# Minibinder swaps against immunity protein Imm1

Target, Imm1 from Myxococcota: MSAISIHGDSWRGIQNDEWQIHMPSWDDVDNAIRRLDAKRYTILTIQGPEEQHLAIGGGAGRYVVYATFDNYQFWNLLGDSADGGMVLLNAGGQEGDYPTVQVVGLQQARSAARSFFVDLKLEPSLQWEKQ

Starting minibinder, 94 residues: MNEEVKKLVEELQEKGASLEEILEALVKLAKENPGKLVSAQFYFEDPNMTLDDYRKFFHEFTKEIKKEEGLKVRYFKIQALKDGFKTYLNIFKE

This is the structural model for those sequences.
Amino acid sequence: MSAISIHGDSWRGIQNDEWQIHMPSWDDVDNAIRRLDAKRYTILTIQGPEEQHLAIGGGAGRYVVYATFDNYQFWNLLGDSADGGMVLLNAGGQEGDYPTVQVVGLQQARSAARSFFVDLKLEPSLQWEKQ
Amino acid sequence: MNEEVKKLVEELQEKGASLEEILEALVKLAKENPGKLVSAQFYFEDPNMTLDDYRKFFHEFTKEIKKEEGLKVRYFKIQALKDGFKTYLNIFKE
Repeated sequence: MSAISIHGDSWRGIQNDEWQIHMPSWDDVDNAIRRLDAKRYTILTIQGPEEQHLAIGGGAGRYVVYATFDNYQFWNLLGDSADGGMVLLNAGGQEGDYPTVQVVGLQQARSAARSFFVDLKLEPSLQWEKQ
Repeated sequence: MNEEVKKLVEELQEKGASLEEILEALVKLAKENPGKLVSAQFYFEDPNMTLDDYRKFFHEFTKEIKKEEGLKVRYFKIQALKDGFKTYLNIFKE
């Protein structure tokens, strides 16, 4: 039986308090993704068993997503943009530069999270890059 | 906590701290502040370090973290840049 939890941040000025839900439903996960606003809630981690997790950063329509199954090889979700360059996103309480090709929308983030939540794998209908 | 983490990393990098020393300092800060996420974003320049070298280093780091009860890595992302690596890291002590 796979033990899963979700964890996220909650910013108040310079304070960053973790919140978590143990053994969440999909609705719990989906609501947490939709709550990401790139301000107060900027990172959601779906923690699987052992070394497996998927993380979503950002919010308010722009997200970066990665997954790992061994804390060694990481897989970045690729979006639909072919633009080169960087985008500023707040994931972790500070704006950082992310490749534009790694910025995805809400539905892509939700789809990636669902496959990891249900099956502990990369969503096969999406594009992933080893990073 | 955000400003304290930023200052810590900046001071360590000004002194030429290794990646290991930076990570150890962040872990220490997390242990000193249970229940709070230590969120760090930093650039580390090493022209002799490949992405694979960095992955191996981080993999060993996470194994050491796992030996300590309640210590977790909640987020870890690396961006390979021209001359180094940008790291985003959240560490948490329960």

The site lies across the target's strands and adjoining loops. The binder's second strand meets target Ile43, Ala55 and Tyr66, its third helix faces target Asn71 and Tyr72, and one loop approaches the acidic target residues Asp9, Asp17 and Glu18.

All structures and binding outcomes here are computed predictions, not measurements. Each candidate swaps binder residues in the reference, the best design so far.

## 1. Leucine 37 to isoleucine, tyrosine 88 to arginine

Loop residue Leu37 rests against target Asp9, Asn16 and Glu18. Tyr88, in strand 3, touches target Tyr98 and hydrogen-bonds to the Asp97 backbone. This candidate's predicted affinity sinks far below the reference's. No reliable pose emerges, so contacts cannot show which swap is responsible.

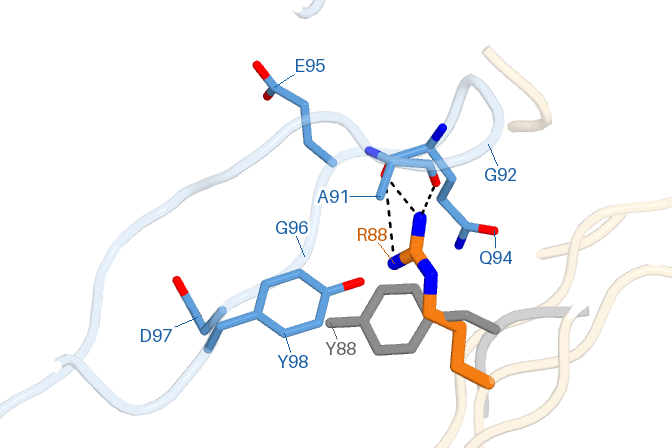
Tyrosine 88 to arginine near target Asp97 and Tyr98, with the old side chain gray, the new one orange and target residues blue. The close-ups each come from a single predicted structure, whose polar contacts are dashed; only those that persist from model to model count as bonds in the text.

## 2. Lysine 77 to leucine, isoleucine 78 to serine

In strand 2, Lys77 lies against target Tyr66 and Tyr98 and hydrogen-bonds to Asn76 and Gln102. Binder Ile78 grazes target Gln131. The modelled consequence is that binding worsens sharply, with no dependable placement. Leucine cannot make lysine's side-chain hydrogen bonds, though serine may also weaken the strand.

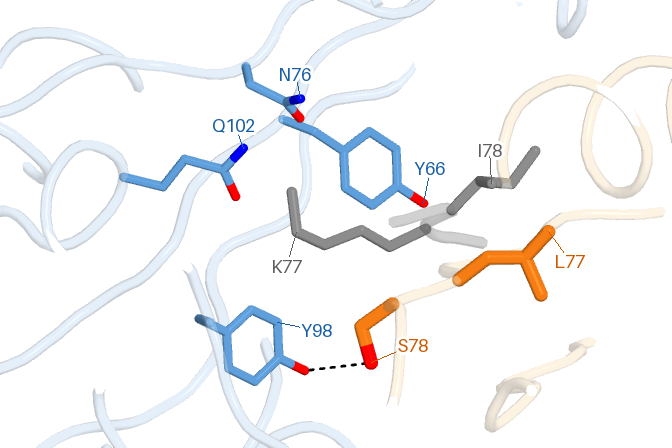
Lysine 77 to leucine and isoleucine 78 to serine, with target Tyr66, Asn76, Tyr98 and Gln102.

## 3. Glutamate 3 to tyrosine

Glu3, in helix 1, has no lasting target contact. If the binder takes on tyrosine here, its engagement is predicted to be enhanced. Tyr3 settles against target Ile14, and covering that nonpolar side chain may outweigh the loss of binder Met1's backbone bond to it. This candidate becomes the reference.

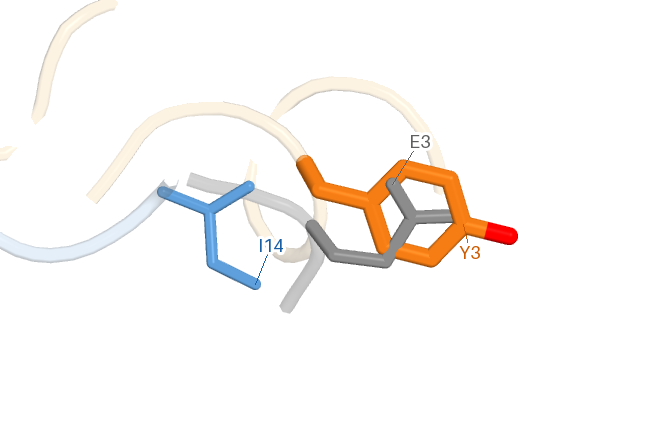
Glutamate 3 to tyrosine beside target Ile14.

## 4. Lysine 56 to phenylalanine

Lys56, in helix 3, brushes target Tyr72. Phenylalanine, when placed in the reference, shifts predicted binding unfavorably. The ring finds no steady partner, and binder Asp52 and Arg55 lose their contacts with target Tyr72, suggesting a disturbed fit along the helix.

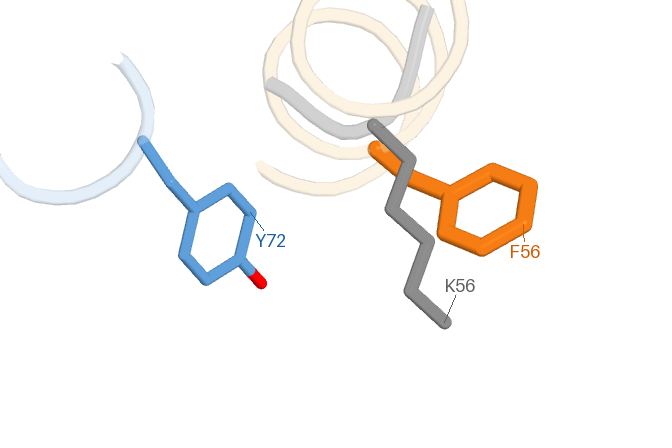
Lysine 56 to phenylalanine near target Tyr72.

## 5. Leucine 37 to methionine, lysine 77 to leucine

Leu37 touches target Asp9 and bonds through its backbone to Asn16, while Lys77 contacts target Tyr66, Asn76, Tyr98 and Gln102. Predicted direction of binding: steeply downward. The pose is unresolved. Both candidates carrying Leu77 fall heavily, but neither isolates it.

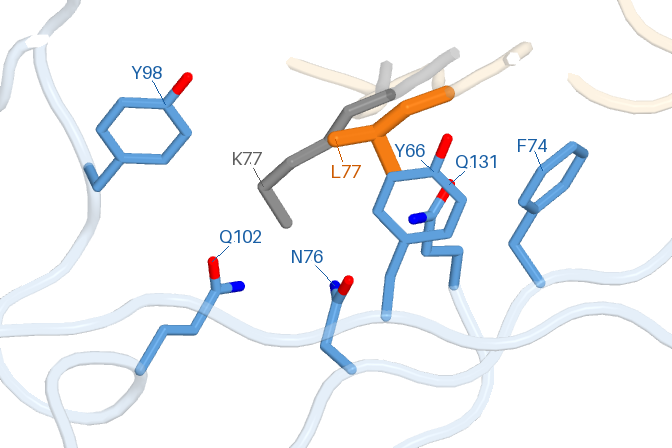
Lysine 77 to leucine among target Tyr66, Asn76, Tyr98 and Gln102.

## 6. Leucine 37 to glutamate

Leu37, next to target Asp9 and Asn16, now changes alone. Per the model, glutamate severely impairs recognition of the target. No trustworthy pose remains, but repulsion from target Asp9 and Glu18 is a plausible cause.

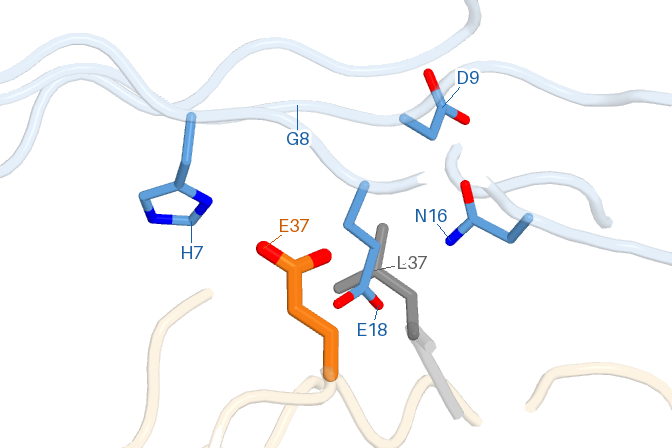
Leucine 37 to glutamate near target Asp9, Asn16 and Glu18.

## 7. Phenylalanine 76 to tyrosine, phenylalanine 92 to isoleucine

Phe76, in strand 2, meets target Phe74 and bonds through its backbone to target Tyr66. Phe92, in strand 3, leans on target Glu18. Computed affinity drops well below the reference's. Without a settled pose, the effects of the added hydroxyl and the removed ring remain unexplained.

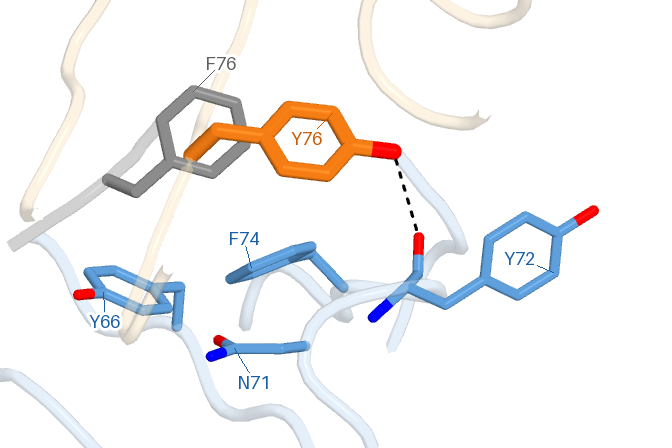
Phenylalanine 76 to tyrosine near target Tyr66 and Phe74.

## 8. Leucine 51 to threonine, aspartate 52 to histidine

In helix 3, Leu51 skims target Gln131 and Asp52 hydrogen-bonds to target Tyr72. For this pair, the predicted consequence is much weaker binding. Thr51 keeps its light contact, but His52 only grazes target Tyr72, and binder Asn2 and Tyr3 stop packing against target Ile14. The lost hydrogen bond may contribute, as may threonine's poor fit to helices.

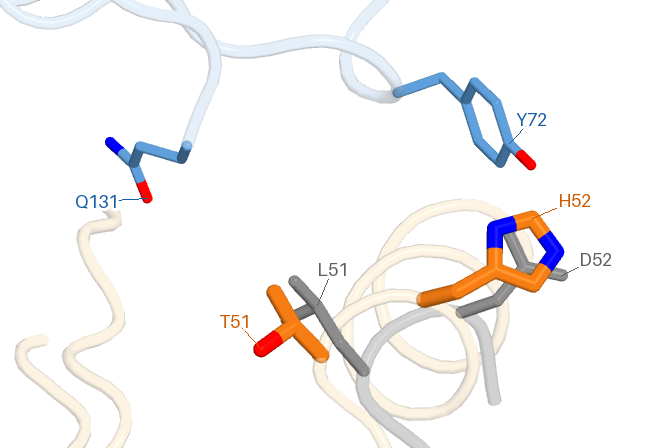
Leucine 51 to threonine and aspartate 52 to histidine, with target Tyr72 and Gln131.

## 9. Glutamate 4 to lysine, asparagine 90 to aspartate

Glu4, in helix 1, just reaches target Gln15, and Asn90, in strand 3, lightly contacts target Ile43 and Gly92. If the binder takes on both swaps, engagement is expected to be greatly impaired. No clear pose forms. A charge beside nonpolar target Ile43 could be costly, though Lys4 may share the blame.

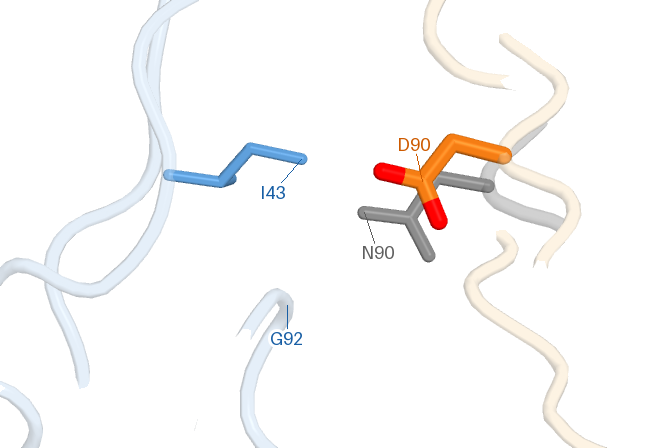
Asparagine 90 to aspartate near target Ile43 and Gly92.

## 10. Histidine 59 to tyrosine, phenylalanine 92 to leucine

His59, in helix 3, touches target Asn71 and Tyr72 and hydrogen-bonds to the Asp70 backbone. Binder Phe92 touches target Glu18. Placed in the reference, these swaps shift predicted binding favorably. Tyr59 and Leu92 keep the same packing partners, while the hydrogen bond disappears. A better shape fit at either position may explain the gain. Both carry forward.

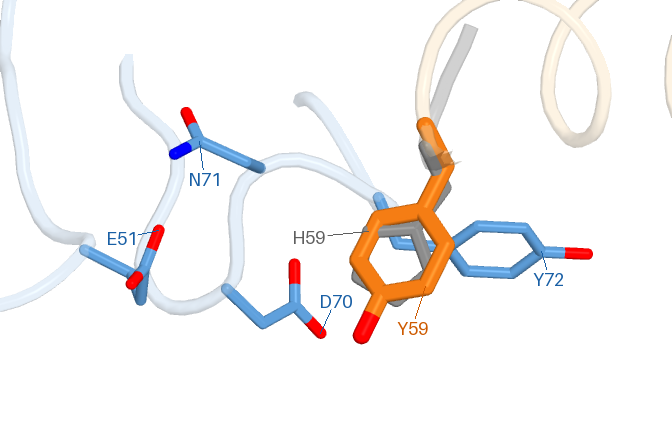
Histidine 59 to tyrosine near target Asp70, Asn71 and Tyr72.

## 11. Leucine 37 to serine, threonine 62 to serine

Leu37 contacts target Asp9, Asn16 and Glu18, and Thr62, in helix 3, brushes target Asn71. Modelled direction of binding: sharply downward. Ser37 hydrogen-bonds to target Glu18 and Ser62 grazes target Glu51 and Asn71. Binder Asn2 and Gly35 lose backbone bonds to the target, so leucine may help position the loop, although the swaps are not separated.

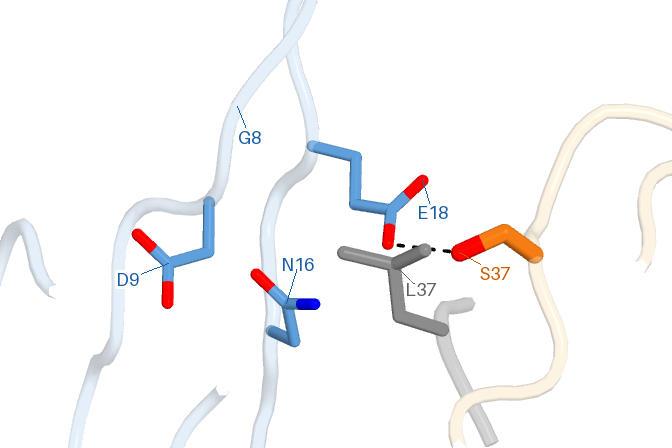
Leucine 37 to serine near target Asp9, Asn16 and Glu18.

## 12. Lysine 66 to tyrosine, tyrosine 75 to phenylalanine

Lys66, in helix 3, forms a salt bridge with target Glu51. Tyr75, in strand 2, sits on target Ile43, Ala55 and Tyr66. Per the model, the pair enhances recognition. The binder's new Tyr66 lies against target Glu51, while Phe75 keeps its partners and adds target Val64 and Ala91. Removing the hydroxyl plausibly suits this nonpolar patch, though either swap may contribute. Both join the reference.

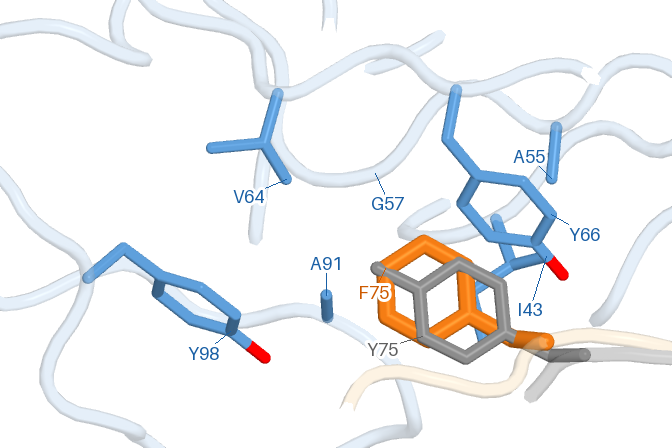
Tyrosine 75 to phenylalanine among target Ile43, Ala55, Val64, Tyr66 and Ala91.

## 13. Glutamate 4 to aspartate, lysine 56 to methionine

Glu4 has no steady partner, and Lys56 rests on target Tyr72. Predicted affinity stays about level with the reference, which is retained. Asp4 touches target Ile14 and Met56 keeps the Tyr72 contact, while binder Asn2 loses target Trp11 and Gly93. Gains and losses may cancel, and flexibility may matter more than charge at position 56.

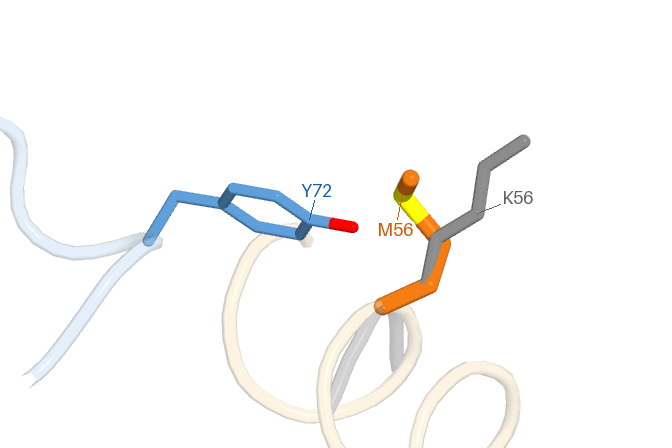
Lysine 56 to methionine beside target Tyr72.

## 14. Tyrosine 59 to tryptophan

Tyr59 lies against target Asn71 and Tyr72. The computed consequence of tryptophan is that binding roughly holds. Trp59 contacts only target Tyr72, so the larger ring seems to add nothing. The reference keeps tyrosine.

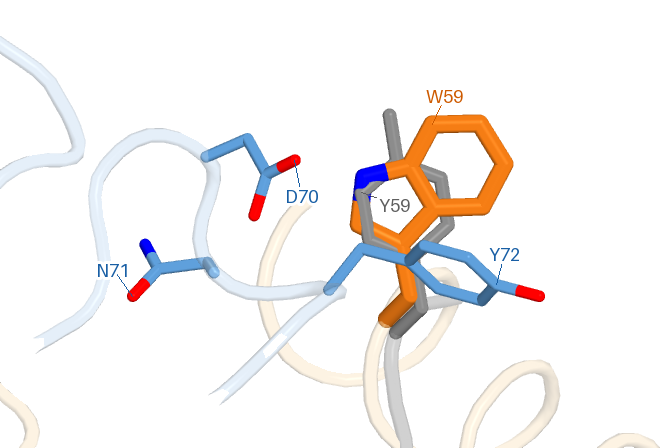
Tyrosine 59 to tryptophan near target Asp70, Asn71 and Tyr72.

## 15. Tyrosine 66 to lysine, phenylalanine 76 to arginine

Binder Tyr66 touches target Glu51, and Phe76 contacts target Phe74 and Tyr66. With both swaps, engagement is predicted to be badly impaired. Lys66 restores the salt bridge and Arg76 keeps phenylalanine's partners, so local contacts do not explain the drop. Binder residues 35 to 37 lose hydrogen bonds to target Asn16 and Glu18, suggesting a wider shift.

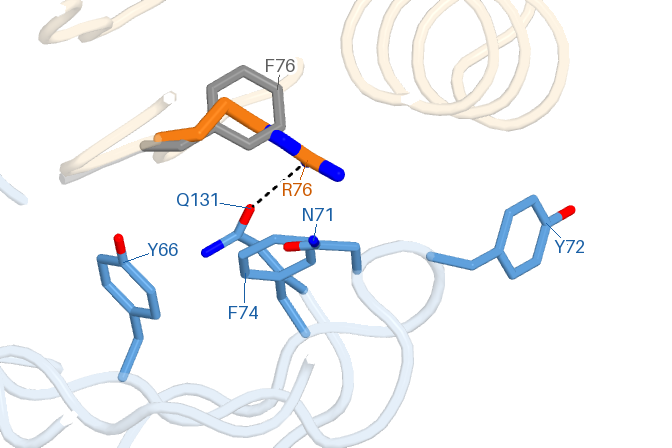
Phenylalanine 76 to arginine near target Tyr66 and Phe74.

## 16. Tyrosine 66 to histidine

Binder Tyr66, resting on target Glu51, now changes alone. Histidine, placed in the reference, shifts modelled binding unfavorably. His66 makes no lasting contact, and binder Phe75 loses target Val64. The smaller ring may fall short of target Glu51 and loosen nearby packing.

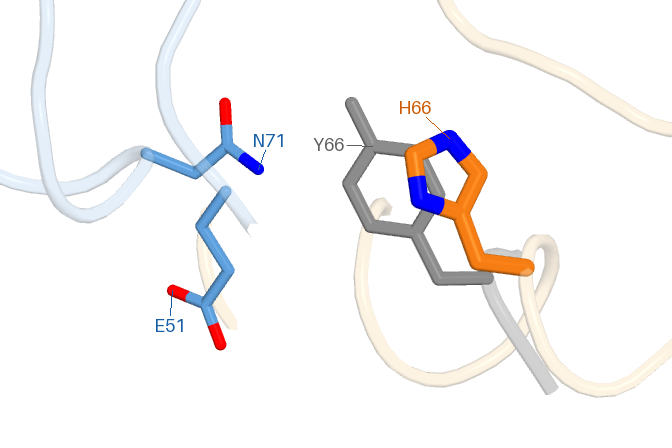
Tyrosine 66 to histidine near target Glu51 and Asn71.

## The resulting design

Candidate 12 is the overall best, predicted to bind far better than the start. It carries Tyr3, Tyr59, Tyr66, Phe75 and Leu92.

Final sequence: MNYEVKKLVEELQEKGASLEEILEALVKLAKENPGKLVSAQFYFEDPNMTLDDYRKFFYEFTKEIYKEEGLKVRFFKIQALKDGFKTYLNILKE

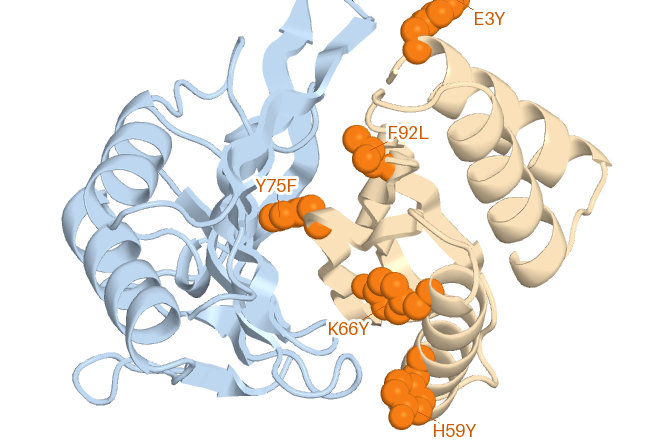
The final complex, with the target pale blue, the binder pale orange and side chains that differ from the start as orange spheres.

## What Imm1 wants from a binder

The predictions favor an interface centered on binder strand 2: Arg74 pairing with target Glu18, Phe75 on the nonpolar patch around target Ile43 and Val64, Phe76 against target Phe74, and Lys77 reaching target Asn76 and Gln102. Support comes from contacts and paired swaps, with Arg74 never varied.

In helix 3, they favor a hydrogen-bonding aspartate at 52, a flexible chain at 56 and a large aromatic at 59, all facing target Tyr72, plus tyrosine at 66. Tyrosine at binder position 3 is the only gain isolated to one swap. In strand 3, the best design holds aromatic Tyr88, neutral Asn90 and nonpolar Leu92.

The predictions disfavor glutamate at 37, phenylalanine at 56 and histidine at 66. Every candidate that replaces binder Leu37, Phe76 or Lys77 is predicted to bind far worse, so these are best kept, even though most of those candidates carry a second swap.